User: The target is a helix-turn-helix domain-containing protein from Bacillales.

Target sequence: MYSFDSKEELAVWISHELVSTAEAMEILECTRQNLHSFVKRGKLTPVKETNRERLFWRSDVLARKEEAAIYNRK

Starting antibody Fv, with heavy (HC) and light (LC) chains each numbered sequentially: VH: EVQLVESGGGLVQPGGSLRLSCAASGFTLKFYDIHWVRQAPGKGLEWVASIYAHKGITSYADSVKGRFTISADTSKNTAYLQMNSLRAEDTAVYYCARSLSPPGYPGLFGVMAYWGQGTLVTVSS VL: DIQMTQSPSSLSASVGDRVTITCRASQSISSFLAWYQQKPGKAPKLLIYSASSLQSGVPSRFSGSRSGTDFTLTISSLQPEDFATYYCQQSLGLPPTFGQGTKVEIK

Model: Every structure and binding effect described here is a computational prediction, not a measurement.

User: Identify the impact of HC P102V + HC Y105Q + HC G110N on binding strength.

Model: Predicted binding strength increases greatly, making this the working design. HC Val102 gains a backbone hydrogen bond to target Ser59, plausibly because valine has the amide hydrogen that proline lacks. HC Gln105 only grazes Ser59, as the tyrosine did, and HC Asn110 makes no lasting contact. No single replacement can take the credit.

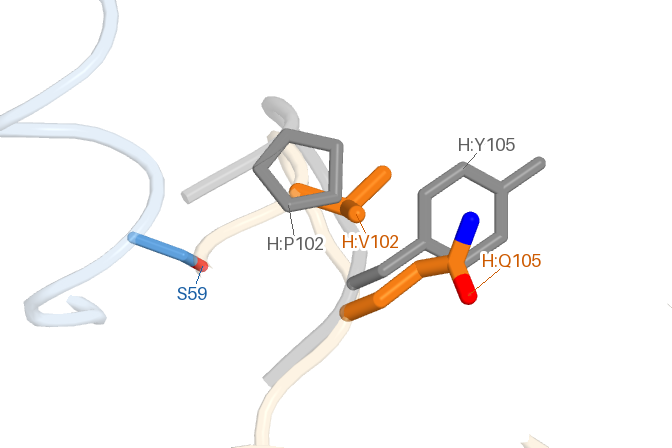
HC P102V and HC Y105Q beside target Ser59, with old side chains gray, new ones orange and target residues blue. Only one of the repeated predictions is pictured each time, with dashes for its possible hydrogen bonds; the text follows the consensus of the predictions, so the two can differ.

User: Briefly: HC F31Y + HC Y52K + HC G107L and binding?

Model: They impair it severely in the prediction, so the working design stays. HC Phe31 lay against target Glu26 and Ile27, HC Tyr52 against target His16 and Arg58, and the HC Gly107 backbone bonded to target Glu17. The variant has no reliable bound arrangement, so the cause is uncertain.

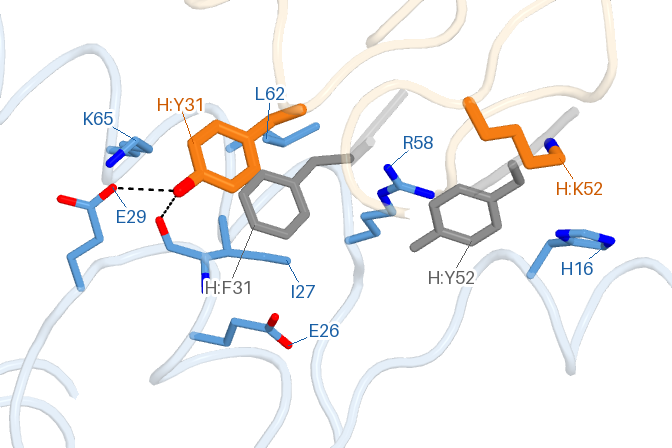
HC F31Y and HC Y52K with target His16, Glu26, Ile27 and Arg58.

User: Should I expect HC M112F + LC P95S to boost binding?

Model: Yes, a boost is predicted, and both are carried forward. Neither position holds a target contact before or after, though LC Leu94 now meets target Val12. The effect may be indirect, through loop shape.

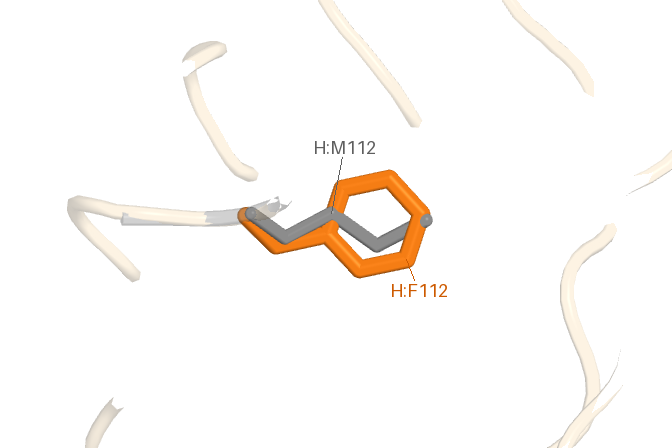
HC M112F, with no target residue near enough to show.

User: Would HC Y32W + HC Y52E + LC S28N + LC F32I be a gain or a loss?

Model: A large predicted loss, so none is kept. HC Glu52 forms a salt bridge with target Arg58, where the tyrosine ring rested, but HC Asp33 loses its own, suggesting the acids compete. HC Trp32 and LC Ile32 retain contact with target Leu62 and Tyr2 respectively, and LC position 28 stays off the interface.

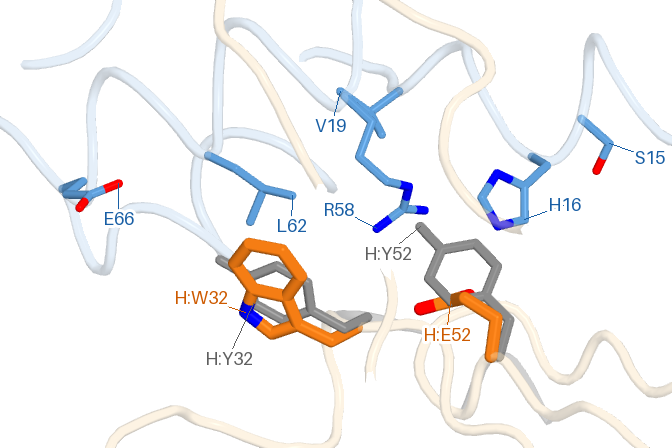
HC Y52E and HC Y32W near target His16, Arg58 and Leu62.

User: Choose one label for HC H54F + HC S99G + HC S101V + LC S31N: beneficial, detrimental or neutral.

Model: Beneficial, as modelled, and this becomes the working design. HC Phe54 gives up histidine's hydrogen bond to target Glu26 but lies against Glu23, Glu26 and Ile27. HC Val101 nestles against target Ser59, Leu62 and Ala63, a patch serine only brushed. HC Arg98 also gains a salt bridge to target Glu66, while the other replacements make no lasting contact. Better nonpolar packing may explain the gain.

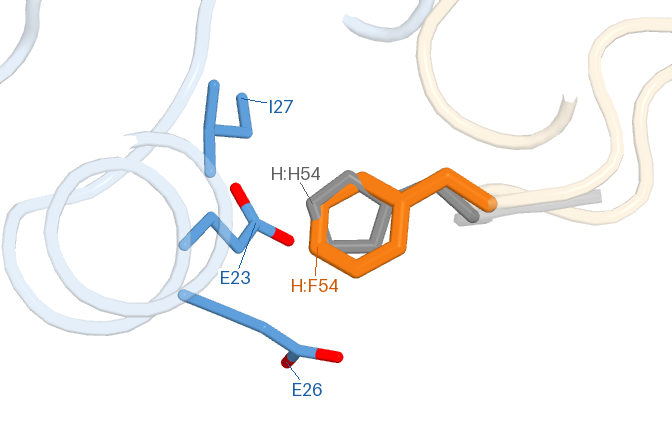
HC H54F beside target Glu23, Glu26 and Ile27.

User: How do HC F31M + HC Y32W + HC I57T + LC F32I affect binding strength?

Model: Computed strength falls sharply, and the variant is dropped. HC Thr57 loses isoleucine's contact with target Ser15 and His16, and HC Trp32 loses tyrosine's hydrogen bond to target Glu66. HC Met31 and LC Ile32 keep their predecessors' partners. HC Asp33 and HC Tyr52 also stop packing against His16, so a looser fit there may contribute.

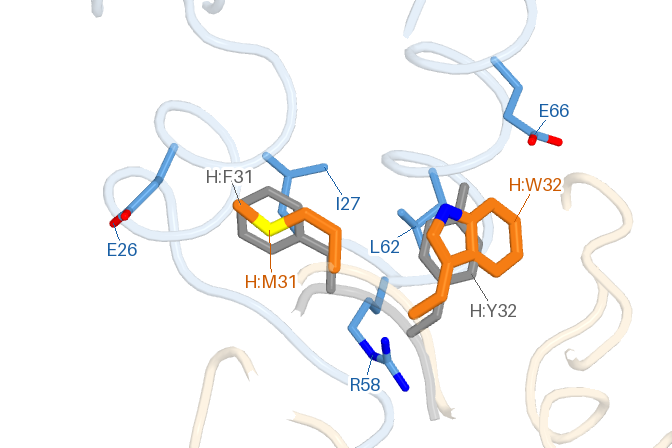
HC F31M and HC Y32W with target Glu26, Ile27, Leu62 and Glu66.

User: In brief, HC F109E + LC Q27Y?

Model: They impair predicted binding and are not kept. HC Phe109 touched target His16, Glu17, Arg58, Ser59 and Leu62. Glutamate pairs with Arg58 but sits close to Glu17, where repulsion may outweigh that salt bridge. LC position 27 only skims target Asp5 either way.

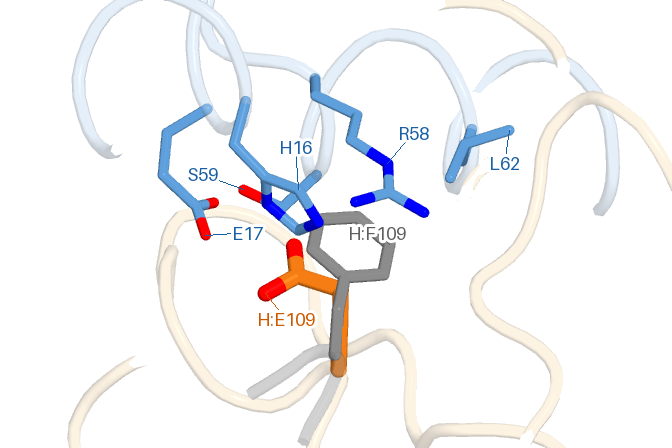
HC F109E among target His16, Glu17, Arg58, Ser59 and Leu62.

User: Is a boost likely from HC D33S + HC P106S + LC L94N?

Model: No, expect a steep decline; the working design stands. HC Ser33 loses aspartate's hydrogen bond to target His16 and salt bridge to target Arg58, probably a costly change. LC Asn94 also leaves His16. HC Ser106 keeps the backbone bond to target Tyr2 but shifts from Trp57 to Trp13 and Glu17.

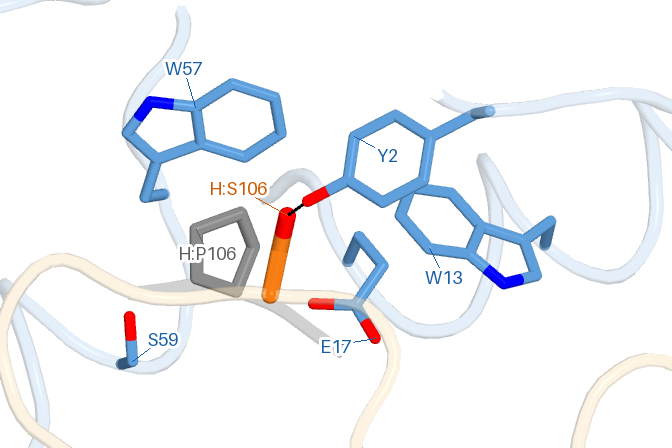
HC P106S with target Tyr2, Trp13, Glu17 and Trp57.

User: Gain or loss for HC F109G + LC L94S?

Model: Neither: predicted binding is about the same, and the working design stays. HC Gly109 gives up all the ring's contacts, and LC Ser94 loses leucine's contact with target His16. HC Pro106 picks up target Trp13, but the contacts do not explain why so much loss is tolerated.

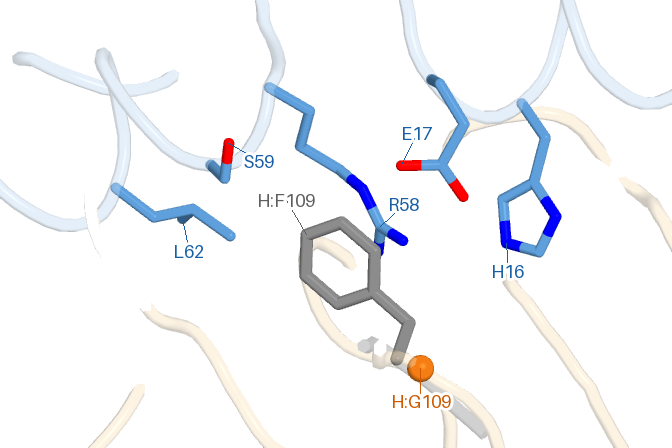
HC F109G near target His16, Glu17, Arg58, Ser59 and Leu62.

User: Which label fits HC Y52R + HC F109Y: beneficial, detrimental or neutral?

Model: Strongly detrimental in the prediction, so both are discarded. HC Arg52 gains a salt bridge to target Glu17 and a hydrogen bond to the target His16 backbone, but brings positive charge beside target Arg58. HC Asp33 loses hold of His16, and HC Tyr109 shifts from target Arg58, Ser59 and Leu62 toward Trp13. The new bonds apparently cannot offset this disturbance.

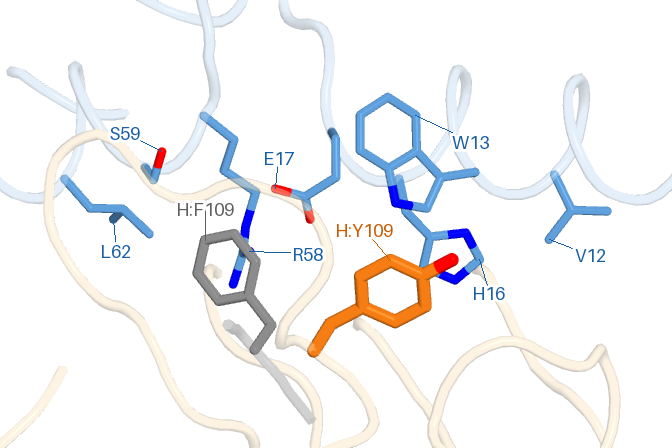
HC F109Y with target Trp13, His16, Glu17 and Arg58.

User: Identify the impact of HC T58I + HC F109G.

Model: Computed binding strength is essentially unaffected, and neither is adopted. HC position 58 has no lasting target contact either way, and HC Gly109 again sheds the ring's contacts. Similar results with different companion replacements suggest that the ring is dispensable.

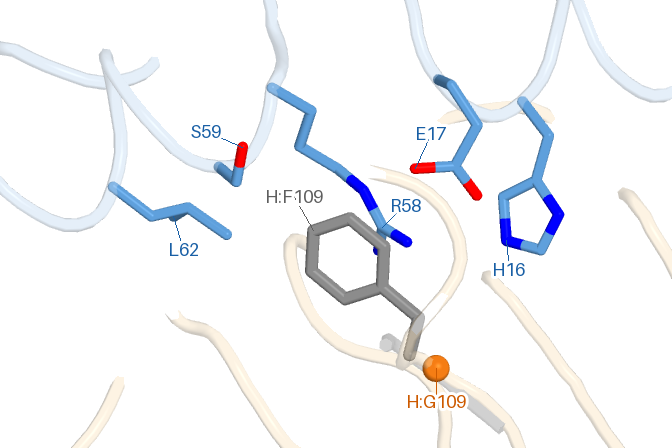
HC F109G beside target His16, Glu17, Arg58, Ser59 and Leu62.

User: Briefly: HC G104Y + HC P106K + HC F109W + LC L94E and binding?

Model: They impair it greatly, as modelled, and none is kept. HC Tyr104 reaches target Ala63 and Glu67 but loses glycine's backbone bond to Asp60. HC Lys106 pairs with target Asp60 but loses the bond to Tyr2. HC Trp109 shifts toward target Trp13, and LC Glu94 moves from target His16 to Val12. HC Tyr32 and HC Arg98 both lose their bonds to target Glu66, suggesting the added bulk unseats CDR-H3.

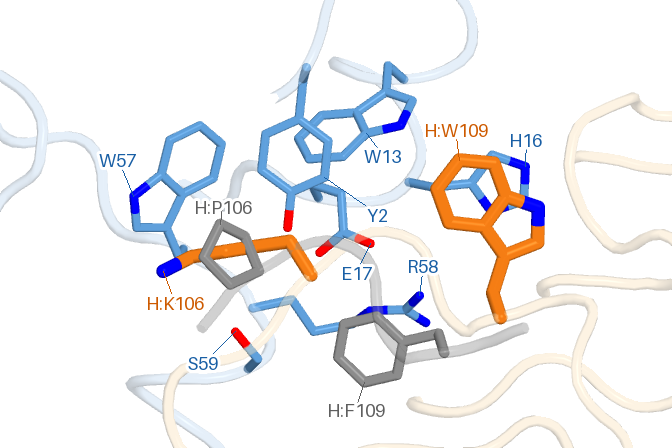
HC F109W and HC P106K with target Tyr2, Trp13, His16, Glu17 and Trp57.

User: Should I expect HC Y32N + HC F54L + HC G104R to help?

Model: No, a decline is predicted, leaving the working design unchanged. HC Asn32 loses tyrosine's hydrogen bond to target Glu66 and scarcely reaches Leu62. HC Leu54 keeps target Glu23 and Ile27 but loses Glu26, while HC Arg104 preserves the backbone bond to target Asp60. The smaller replacements may cover too little surface.

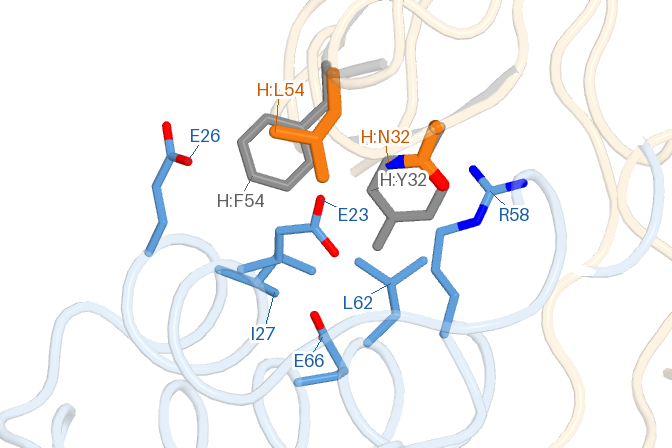
HC F54L and HC Y32N near target Glu23, Glu26, Ile27, Leu62 and Glu66.

User: Would HC F31E + HC V102N + HC G104Y + HC F109Q be a gain or a loss?

Model: A large computed loss, so the variant is set aside. HC Glu31 trades the ring's contact with target Glu26 for a salt bridge to Lys65. HC Tyr104 again loses the bond to target Asp60, HC Gln109 retains only target His16 and Arg58, and HC Asn102 grazes target Ser59, as valine now does. Their separate effects are unclear.

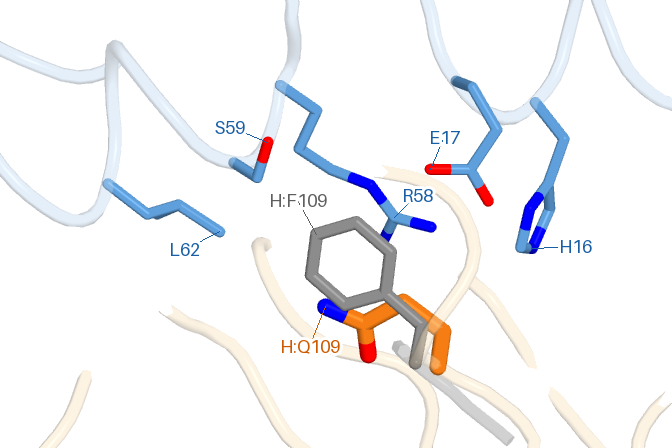
HC F109Q among target His16, Glu17, Arg58, Ser59 and Leu62.

User: Beneficial, detrimental or neutral: HC F54H + HC K55R + HC V101S + HC Q105Y?

Model: Detrimental, by prediction, and not carried forward. HC Arg55 reproduces lysine's salt bridge to target Glu23 and bonds to the Ser15 and Leu18 backbone. The rest restore starting residues: HC His54 regains its bond to target Glu26, HC Tyr105 makes only glancing contact, and HC Ser101 loses valine's snug fit against target Ser59, Leu62 and Ala63, a plausible cause.

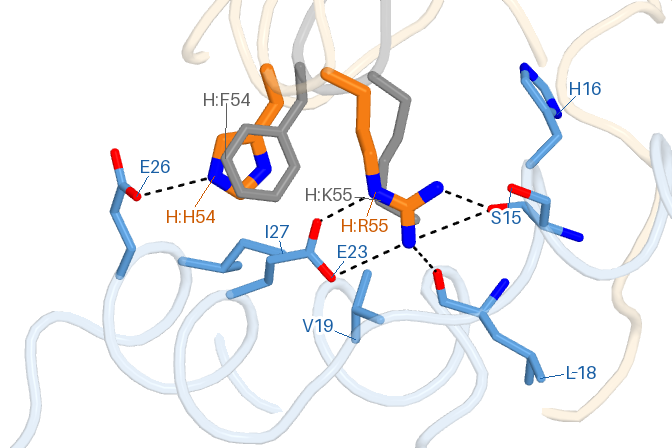
HC K55R and HC F54H with target Ser15, Leu18, Glu23 and Glu26.

User: What do HC D33T + HC F109L + LC L94P do to binding strength?

Model: Predicted strength decreases sharply, and the working design stays. HC Thr33 hydrogen-bonds to target Arg58 but loses the salt bridge and contact with His16. HC Leu109 keeps only Arg58, and LC Pro94 leaves His16. Since trimming those latter positions was tolerated earlier, losing HC Asp33 is the likeliest cause.

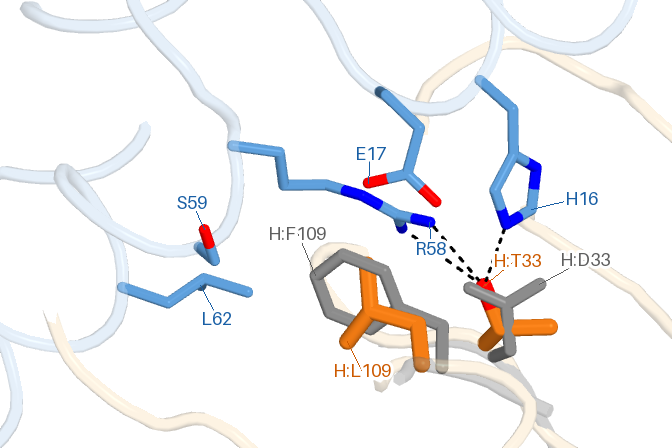
HC F109L and HC D33T near target His16, Glu17 and Arg58.

User: Which design is best overall, and what does this target want?

Model: The best combines HC H54F + HC S99G + HC S101V + HC P102V + HC Y105Q + HC G110N + HC M112F + LC S31N + LC P95S. It is predicted to bind far better than the start, with a confidently modelled interface.

Final sequence: VH: EVQLVESGGGLVQPGGSLRLSCAASGFTLKFYDIHWVRQAPGKGLEWVASIYAFKGITSYADSVKGRFTISADTSKNTAYLQMNSLRAEDTAVYYCARGLVVPGQPGLFNVFAYWGQGTLVTVSS VL: DIQMTQSPSSLSASVGDRVTITCRASQSISNFLAWYQQKPGKAPKLLIYSASSLQSGVPSRFSGSRSGTDFTLTISSLQPEDFATYYCQQSLGLSPTFGQGTKVEIK

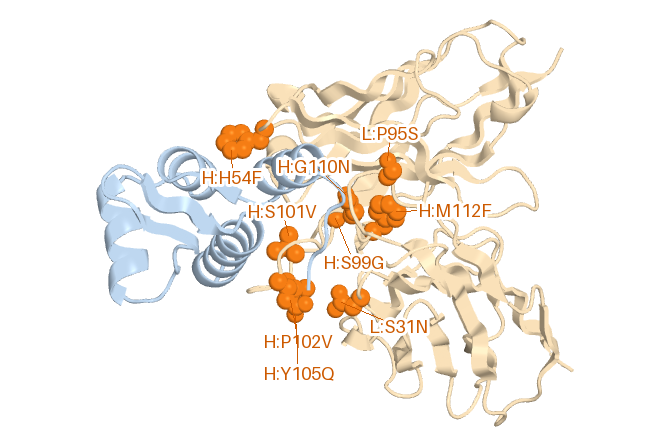
The final complex, with the target pale blue, the binder pale orange and side chains that differ from the start as orange spheres.

Although replacements were always tested in groups, the predictions favor acidic HC Asp33 and aromatic HC Tyr52 at target His16 and Arg58, with nonpolar HC Ile57 beside His16. They favor rings at HC Phe31 and HC Phe54 over target Glu26 and Ile27, and positive charge at HC Lys30 and HC Lys55 for target Glu26 and Glu23. Around target Leu62, Ala63 and Glu66, they favor nonpolar HC Val101, hydrogen-bonding HC Tyr32 and basic HC Arg98.

In CDR-H3, they favor keeping HC Gly104, HC Pro106 and HC Gly107, whose backbones bond to target Asp60, Tyr2 and Glu17. HC position 109 accepts phenylalanine or glycine despite their very different contacts. The predictions argue against charge at HC position 52, acid at HC position 109, bulk at the HC loop glycines, and trading established packing for a new salt bridge.